# Editing an antibody against an archaeal RNA-binding protein

The starting design is an antibody Fv, with heavy (HC) and light (LC) variable domains, modelled against an RNA-binding protein from an unclassified Candidatus Bathyarchaeota archaeon. All structures and outcomes here are computed, not measured.

Target: MAELRESLGLDLEEFFGTKPRIELLETRDCEVFLSNGKAVLLRMDDNIVPTLLFDEYLPLLPRVVVDMGAIPHICNGADVMAPGILRVEGEFSKDDLVLVVDERHGRPLAVGRALTDSETVKSAKHGRVVKNLHYVGDKIWKTLKKI

Starting design: VH: DVQLQESGPSLVKPSQTLSLTCSVTGDSKKILGWSWIRKFPGNRLEYMGYVSRANVPFYNPSLKSRISITRDTSKNQYYLDLNSVTTEDTATYYCANFFLSYWGQGTLVTVSA VL: DIVLTQSPATLSVTPGNSVSLSCRASQSVDNKLHWYQQKSHESPRLLIKYASSLESGIPSRFSGSGSGTDFTLSINSVETEDFGMYFCQQSQYTLPTFGGGTKLEIK

This is the structural model for those sequences.
Amino acid sequence: MAELRESLGLDLEEFFGTKPRIELLETRDCEVFLSNGKAVLLRMDDNIVPTLLFDEYLPLLPRVVVDMGAIPHICNGADVMAPGILRVEGEFSKDDLVLVVDERHGRPLAVGRALTDSETVKSAKHGRVVKNLHYVGDKIWKTLKKI
Amino acid sequence: DVQLQESGPSLVKPSQTLSLTCSVTGDSKKILGWSWIRKFPGNRLEYMGYVSRANVPFYNPSLKSRISITRDTSKNQYYLDLNSVTTEDTATYYCANFFLSYWGQGTLVTVSA
Amino acid sequence: DIVLTQSPATLSVTPGNSVSLSCRASQSVDNKLHWYQQKSHESPRLLIKYASSLESGIPSRFSGSGSGTDFTLSINSVETEDFGMYFCQQSQYTLPTFGGGTKLEIK
């Protein structure tokens, strides 16, 4: 609980009430935190990352909106490249979590970590700008859908 | 503890922009976002919208063309702008945190010619 | 929008007696239903979150129950400071909505 507050600035009791039933599911690649049976957070190495099922938290994240051509690559695990970005919504610094969304409907595609700040991303013409941590269709996603 | 206090004009003329400020003191670094809510005469509460700590807004669709919620991180201040007001916008306006667990004292804004 | 219907609109009670206030949602809100008290000239005060979780600092005579569409706020042995307005609020959907309120008044 204290580690989650420090890393993400959140308290699970604020989202789910007092004394939520917290479960830890260990997988080959990460630890999954469940609150009242819902997969909300992942621990993968040194990263604590919200799952793409944590609907209450994801809307609060800054967004990187990608074009339709980038979607297959991101949903296959690719990092987000500057040419694939249409716009940035909100503000972030290097190493902040960002939500990668599609251009048509704003649907979450991935949770990533910014490799530079949002102002630099807005002007970047080349290079990797967001590290892909967790995306629709990855091994973790498929595991979470079975729970 | 977190404390929120609204400030701004108490009287606004029709067609003008209503502008309010929410000042936040205390342990504000734990707040994920800031909300505005209003209470009409007759005790009806309406959620107006929020801005997240990452400066990502959400607006009530009924207000979307008229509302802006912004923040100044250097001052711990959060702002409501409501354009083109009418007498139907007369209400008590509250700021609150994202979870609606900490509320300001509220400020009555009357829209009248 | 999710409509929350509170009943009764007004509830008169003698201090010391117990009461229950009802909130009904037009669609399921699971357990994401919260209760507020608002006294005259004050801001709303959160009492119960997530249907049944008592907020820190709230007297134990307050309790909440229900899930889905039907919710109840109970006050055991009403005290004089409990008179005022009570609102329910849902957070299941992106746009939070509030009930019309129940006025708790002295009989």

Numbering runs sequentially along each chain. Binder residues carry HC or LC, and the rest belong to the target.

HC Leu32, HC Tyr50, HC Ser52 and HC Phe98 gather around the target's helical Leu60. HC Ala54 and HC Asn55 meet the loop residues Pro62 and Glu91. HC Phe99 and LC Tyr50 lie against Glu14 and Phe15 on another helix, while LC Lys32 forms a salt bridge with Glu56 and LC Ser53 hydrogen-bonds to Thr18.

1. I need a binder at least as good as the starting design. Does the candidate with HC p.Lys30Arg and HC p.Pro57Ile clear that bar? Prediction: yes, and surpasses it. In CDR-H1, HC Lys30 only grazes Arg5, and arginine sits close to that like charge. HC position 57, in CDR-H2, makes no lasting contact either way. Elsewhere, HC Tyr50 trades packing on Leu60 for a hydrogen bond to the Pro59 backbone, and HC Asn97 gains one to Glu14. LC Lys32 switches from Glu56 to Asp55, and LC Tyr50 loses its bond to the Glu14 backbone. The edited residues' own contacts do not explain the gain, so the effect may be indirect. Both edits carry forward.

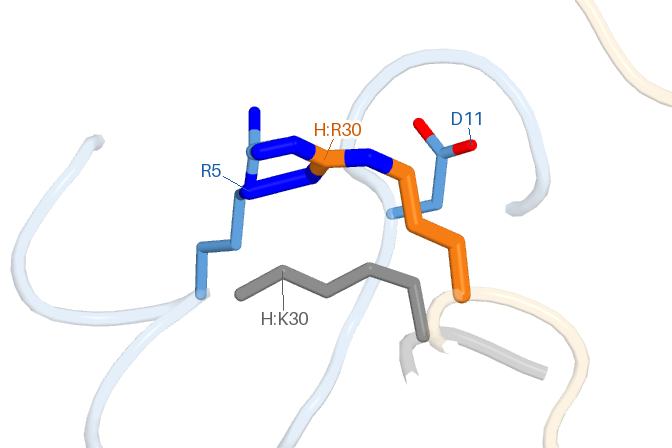
HC p.Lys30Arg near target Arg5 and Asp11, with the old side chain gray, the new one orange and target residues blue. Only one of the repeated predictions is pictured each time, with dashes for its possible hydrogen bonds; the text counts only contacts that most of the models share.

2. Is HC p.Arg30His with HC p.Asn55Lys something I'd regret ordering? Prediction: not really; binding is about unchanged. Histidine sheds the like-charge encounter with Arg5 and just brushes Gly9. In CDR-H2, lysine keeps the asparagine's packing on Glu91 and adds a salt bridge. Both changes look helpful, but an exposed salt bridge may do little more than repay the cost of displacing water. Neither edit is kept.

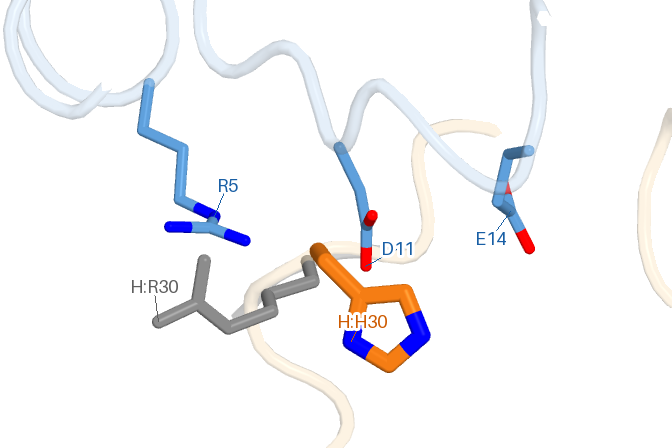
HC p.Arg30His with target Arg5, Asp11 and Glu14.

3. What binding outcome is expected from HC p.Arg30Tyr with HC p.Ala54Leu? Prediction: likely much impaired relative to the best design so far. The edits replace the arginine near Arg5 and the CDR-H2 alanine that packs on Pro62 and bonds backbone to backbone with Glu91. No reliable pose emerges, so the new contacts are unknown and neither edit can be singled out. Both are dropped.

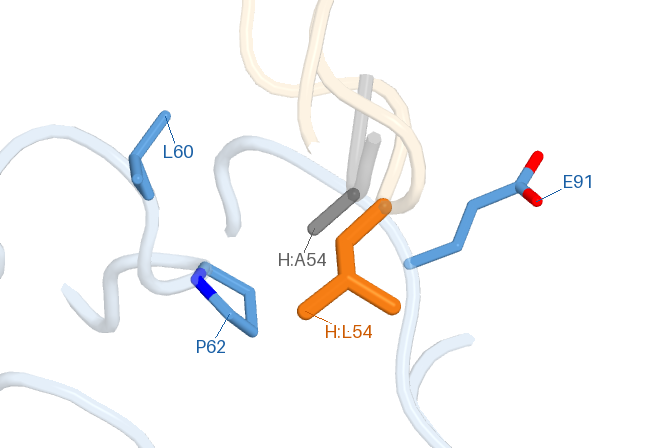
HC p.Ala54Leu with target Leu60, Pro62 and Glu91.

4. Would you expect HC p.Ser52Tyr to destabilise the complex? Prediction: yes, severely. HC Ser52, in CDR-H2, rests against Leu60 and hydrogen-bonds to its backbone. With tyrosine, the antibody cannot be placed with confidence. Serine's hydroxyl sits close to its own main chain, whereas tyrosine's lies beyond a ring that probably has no room here. Serine stays.

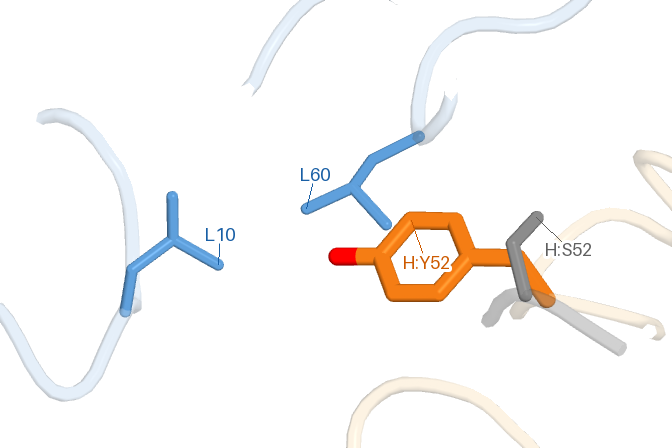
HC p.Ser52Tyr with target Leu10 and Leu60.

5. Is HC p.Arg30Lys with HC p.Ala54Gly better, worse or a tie? Prediction: far worse, with no dependable binding pose. Lysine restores the starting residue near Arg5, so suspicion falls on glycine, though it is not tested alone. Glycine removes the methyl group available to pack on Pro62 and may loosen the backbone that bonds to Glu91. The pair is discarded.

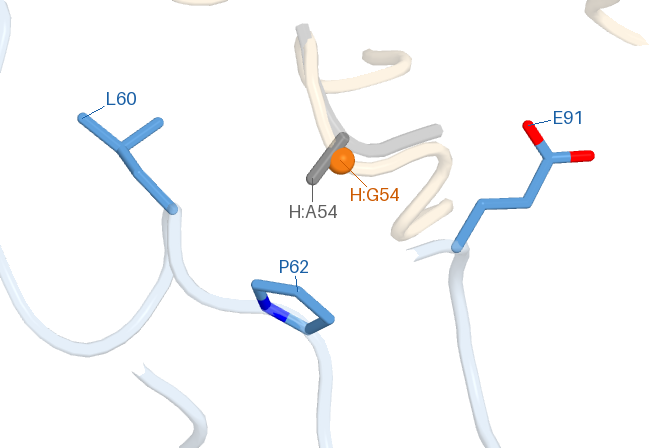
HC p.Ala54Gly with target Leu60, Pro62 and Glu91.

6. Does HC p.Ser101Asp at least match the best design so far? Prediction: no, it falls short. This CDR-H3 position makes only glancing contact with Glu14, as either serine or aspartate. LC Lys49 gains a hydrogen bond to the Glu14 backbone, but the design still loses ground. Repulsion between the new carboxylate and Glu14 is a plausible cause, since charges act beyond touching distance. Serine is retained.

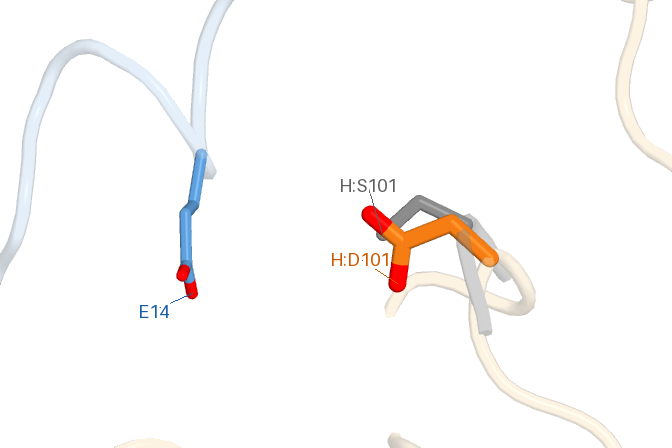
HC p.Ser101Asp with target Glu14.

7. Would I regret ordering HC p.Asn55Asp? Prediction: probably; binding gets much worse. The neutral asparagine packs on Glu91, while aspartate puts a negative charge beside it. The two side chains are nearly the same shape, which points to charge repulsion. That fits the tolerance of lysine here in candidate 2. The edit is not kept.

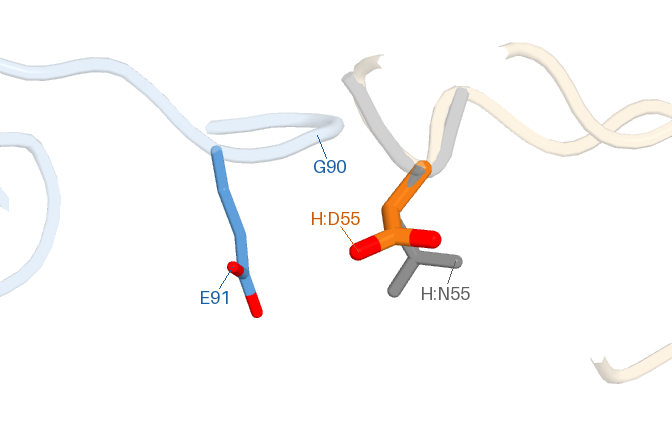
HC p.Asn55Asp with target Gly90 and Glu91.

8. How should HC p.Gly33Val with HC p.Ser52Gln compare with the best design so far? Prediction: binding is likely far weaker. HC Gly33, in CDR-H1, lies at the edge of contact with Leu60, the residue whose backbone HC Ser52 holds. Both edits add bulk there, and the pose becomes uncertain. Glutamine can donate a hydrogen bond but may be too long to reproduce serine's. The two effects cannot be separated, and both edits are dropped.

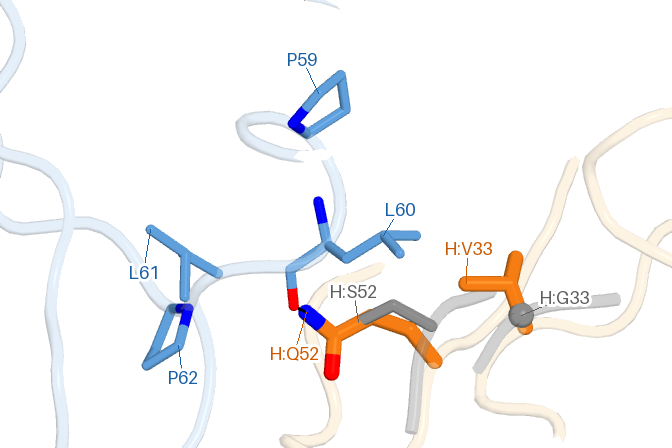
HC p.Ser52Gln and HC p.Gly33Val with target Pro59, Leu60, Leu61 and Pro62.

9. Would HC p.Gly33Asn with HC p.Ser52Pro destabilise the complex? Prediction: yes, greatly, leaving no trustworthy pose. Proline has no hydroxyl to offer the Leu60 backbone and may reshape CDR-H2. Asparagine adds a polar side chain near the hydrophobic Leu60, where glycine has none. Either could be responsible, and neither carries forward.

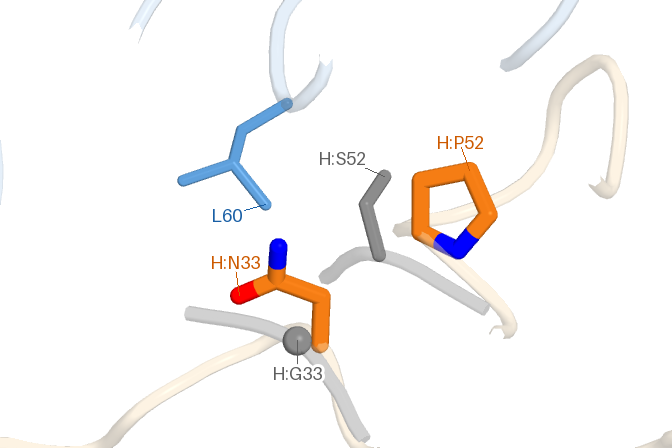
HC p.Gly33Asn and HC p.Ser52Pro near target Leu60, with the candidate laid onto the earlier design's pose.

10. Which tag fits HC p.Asn55Glu with HC p.Val56Asn: better, worse or tie? Prediction: worse, by a wide margin. These CDR-H2 neighbours pack on Glu91 and Pro62 respectively before the edits, and no convincing complex forms afterwards. Glutamate probably repels Glu91, as aspartate seems to, while asparagine may be a poor substitute for valine against the nonpolar proline ring. Both are set aside.

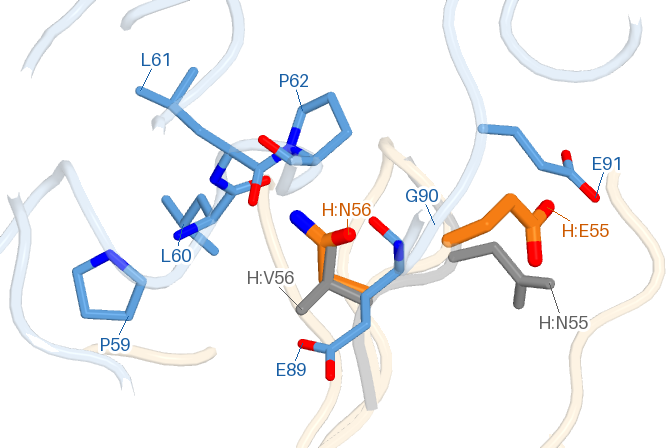
HC p.Val56Asn and HC p.Asn55Glu near target Pro59 to Pro62 and Glu89 to Glu91, with the candidate laid onto the earlier design's pose.

11. Is HC p.Ala54Phe with HC p.Phe98Tyr at least as good as the best design so far? Prediction: yes, it is better. HC Phe54 preserves alanine's Pro62 packing and Glu91 backbone bond, and also reaches Leu61. In CDR-H3, tyrosine stays on Leu60 but gives up phenylalanine's contact with Pro59, while HC Val56 gains packing on Leu60. Broader hydrophobic contact may explain the gain, though neither edit is isolated. Since phenylalanine fits, bulk at HC position 54 is unlikely to explain candidate 3 by itself. Both edits carry forward.

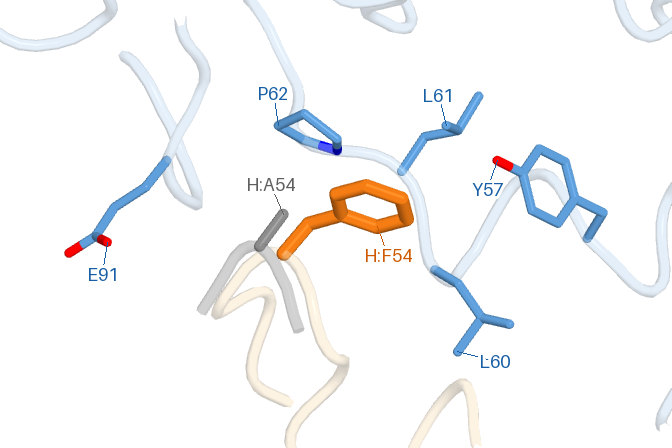
HC p.Ala54Phe with target Tyr57, Leu60, Leu61, Pro62 and Glu91.

12. Is HC p.Ser52Ile an order I'd regret? Prediction: probably; binding falls sharply and the pose is unreliable. A hydrophobic residue might seem a natural partner for Leu60, but isoleucine cannot replace serine's hydrogen bond to that backbone, and its branched side chain may crowd the site. Serine remains.

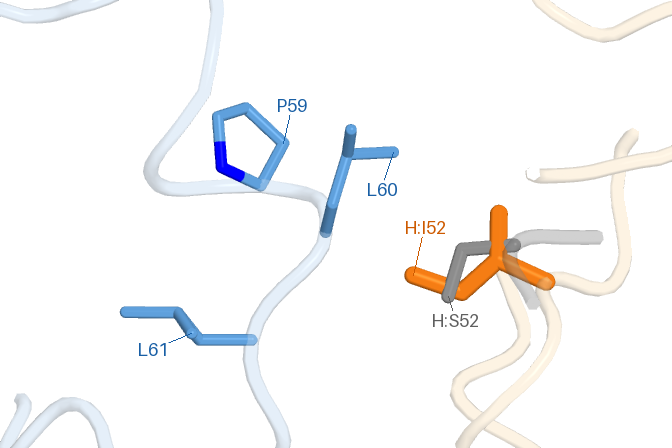
HC p.Ser52Ile with target Pro59, Leu60 and Leu61.

13. What is the expected effect of HC p.Ser52Arg with HC p.Arg53Lys? Prediction: binding is likely badly impaired, with no credible placement on the target. The edits replace the serine bonded to Leu60 and the CDR-H2 arginine bonded to the Gly9 backbone. Earlier results make loss of the serine the likelier cause, although lysine may contribute. Neither edit is kept.

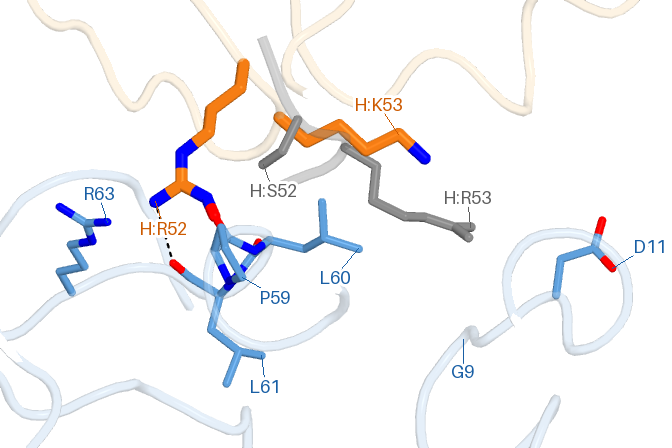
HC p.Ser52Arg and HC p.Arg53Lys with target Gly9, Asp11, Pro59, Leu60, Leu61 and Arg63.

14. Would you expect LC p.Glu55Gln to destabilise the complex? Prediction: no, the complex is likely stabilised. The CDR-L2 glutamate has no persistent target contact, and glutamine only skims Thr18. The gains lie elsewhere: LC Tyr50 packs on Phe15, and the framework residues LC Lys49 and HC Arg71 form salt bridges with Glu14 and Glu91 respectively. Removing a negative charge near the acidic Glu13 and Glu14 may let the light chain settle more favorably. The edit is kept.

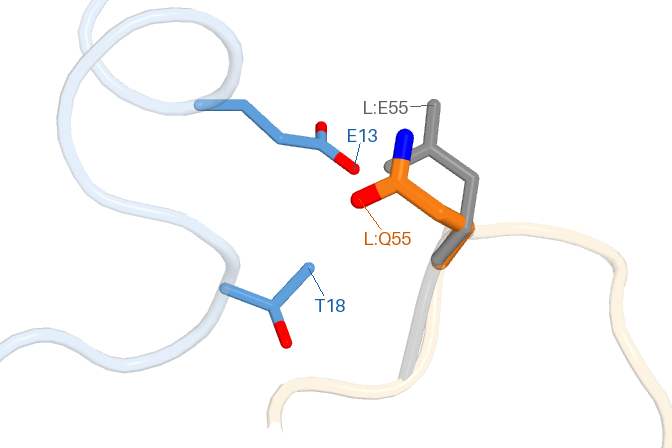
LC p.Glu55Gln with target Glu13 and Thr18, with the old binder laid onto the new pose.

Candidate 14 is the best overall, with a confidently modelled interface and a far better predicted outcome than the start. It carries HC p.Lys30Arg, HC p.Ala54Phe, HC p.Pro57Ile, HC p.Phe98Tyr and LC p.Glu55Gln.

Final design: VH: DVQLQESGPSLVKPSQTLSLTCSVTGDSKRILGWSWIRKFPGNRLEYMGYVSRFNVIFYNPSLKSRISITRDTSKNQYYLDLNSVTTEDTATYYCANYFLSYWGQGTLVTVSA VL: DIVLTQSPATLSVTPGNSVSLSCRASQSVDNKLHWYQQKSHESPRLLIKYASSLQSGIPSRFSGSGSGTDFTLSINSVETEDFGMYFCQQSQYTLPTFGGGTKLEIK

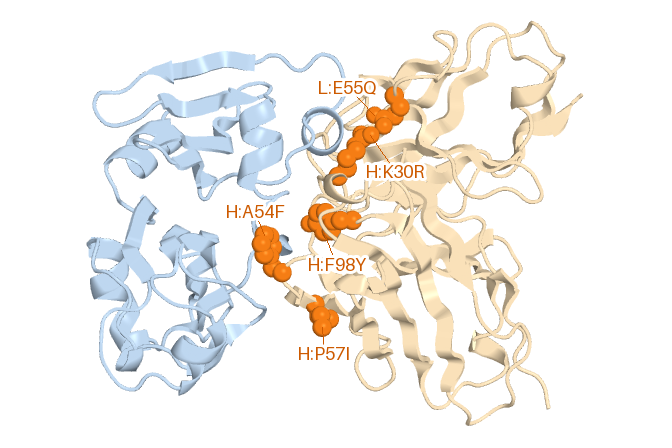
The whole final complex, with the target pale blue, the binder pale orange and side chains that differ from the start as orange spheres.

What does this target want from a binder? The predictions favor hydrophobic cover over Phe15, Leu60 and Pro62, supplied by HC Leu32, HC Phe54, HC Val56, HC Tyr98, HC Phe99 and LC Tyr50. Within that patch they favor the small HC Ser52, bonded to the Leu60 backbone: every candidate replacing it fares far worse. HC Gly33 is safest left alone, though it is only ever changed alongside that serine.

Around the patch, the models favor neutral hydrogen-bonding or positive side chains. HC Asn55 and HC Arg71 face Glu91; HC Asn97, HC Ser101 and LC Lys49 face Glu14; LC Lys32 pairs with Asp55 and Glu56; and LC Ser53 holds Thr18. They disfavor acidic residues at HC positions 55 and 101 and LC position 55, and an added salt bridge does not guarantee a predicted gain.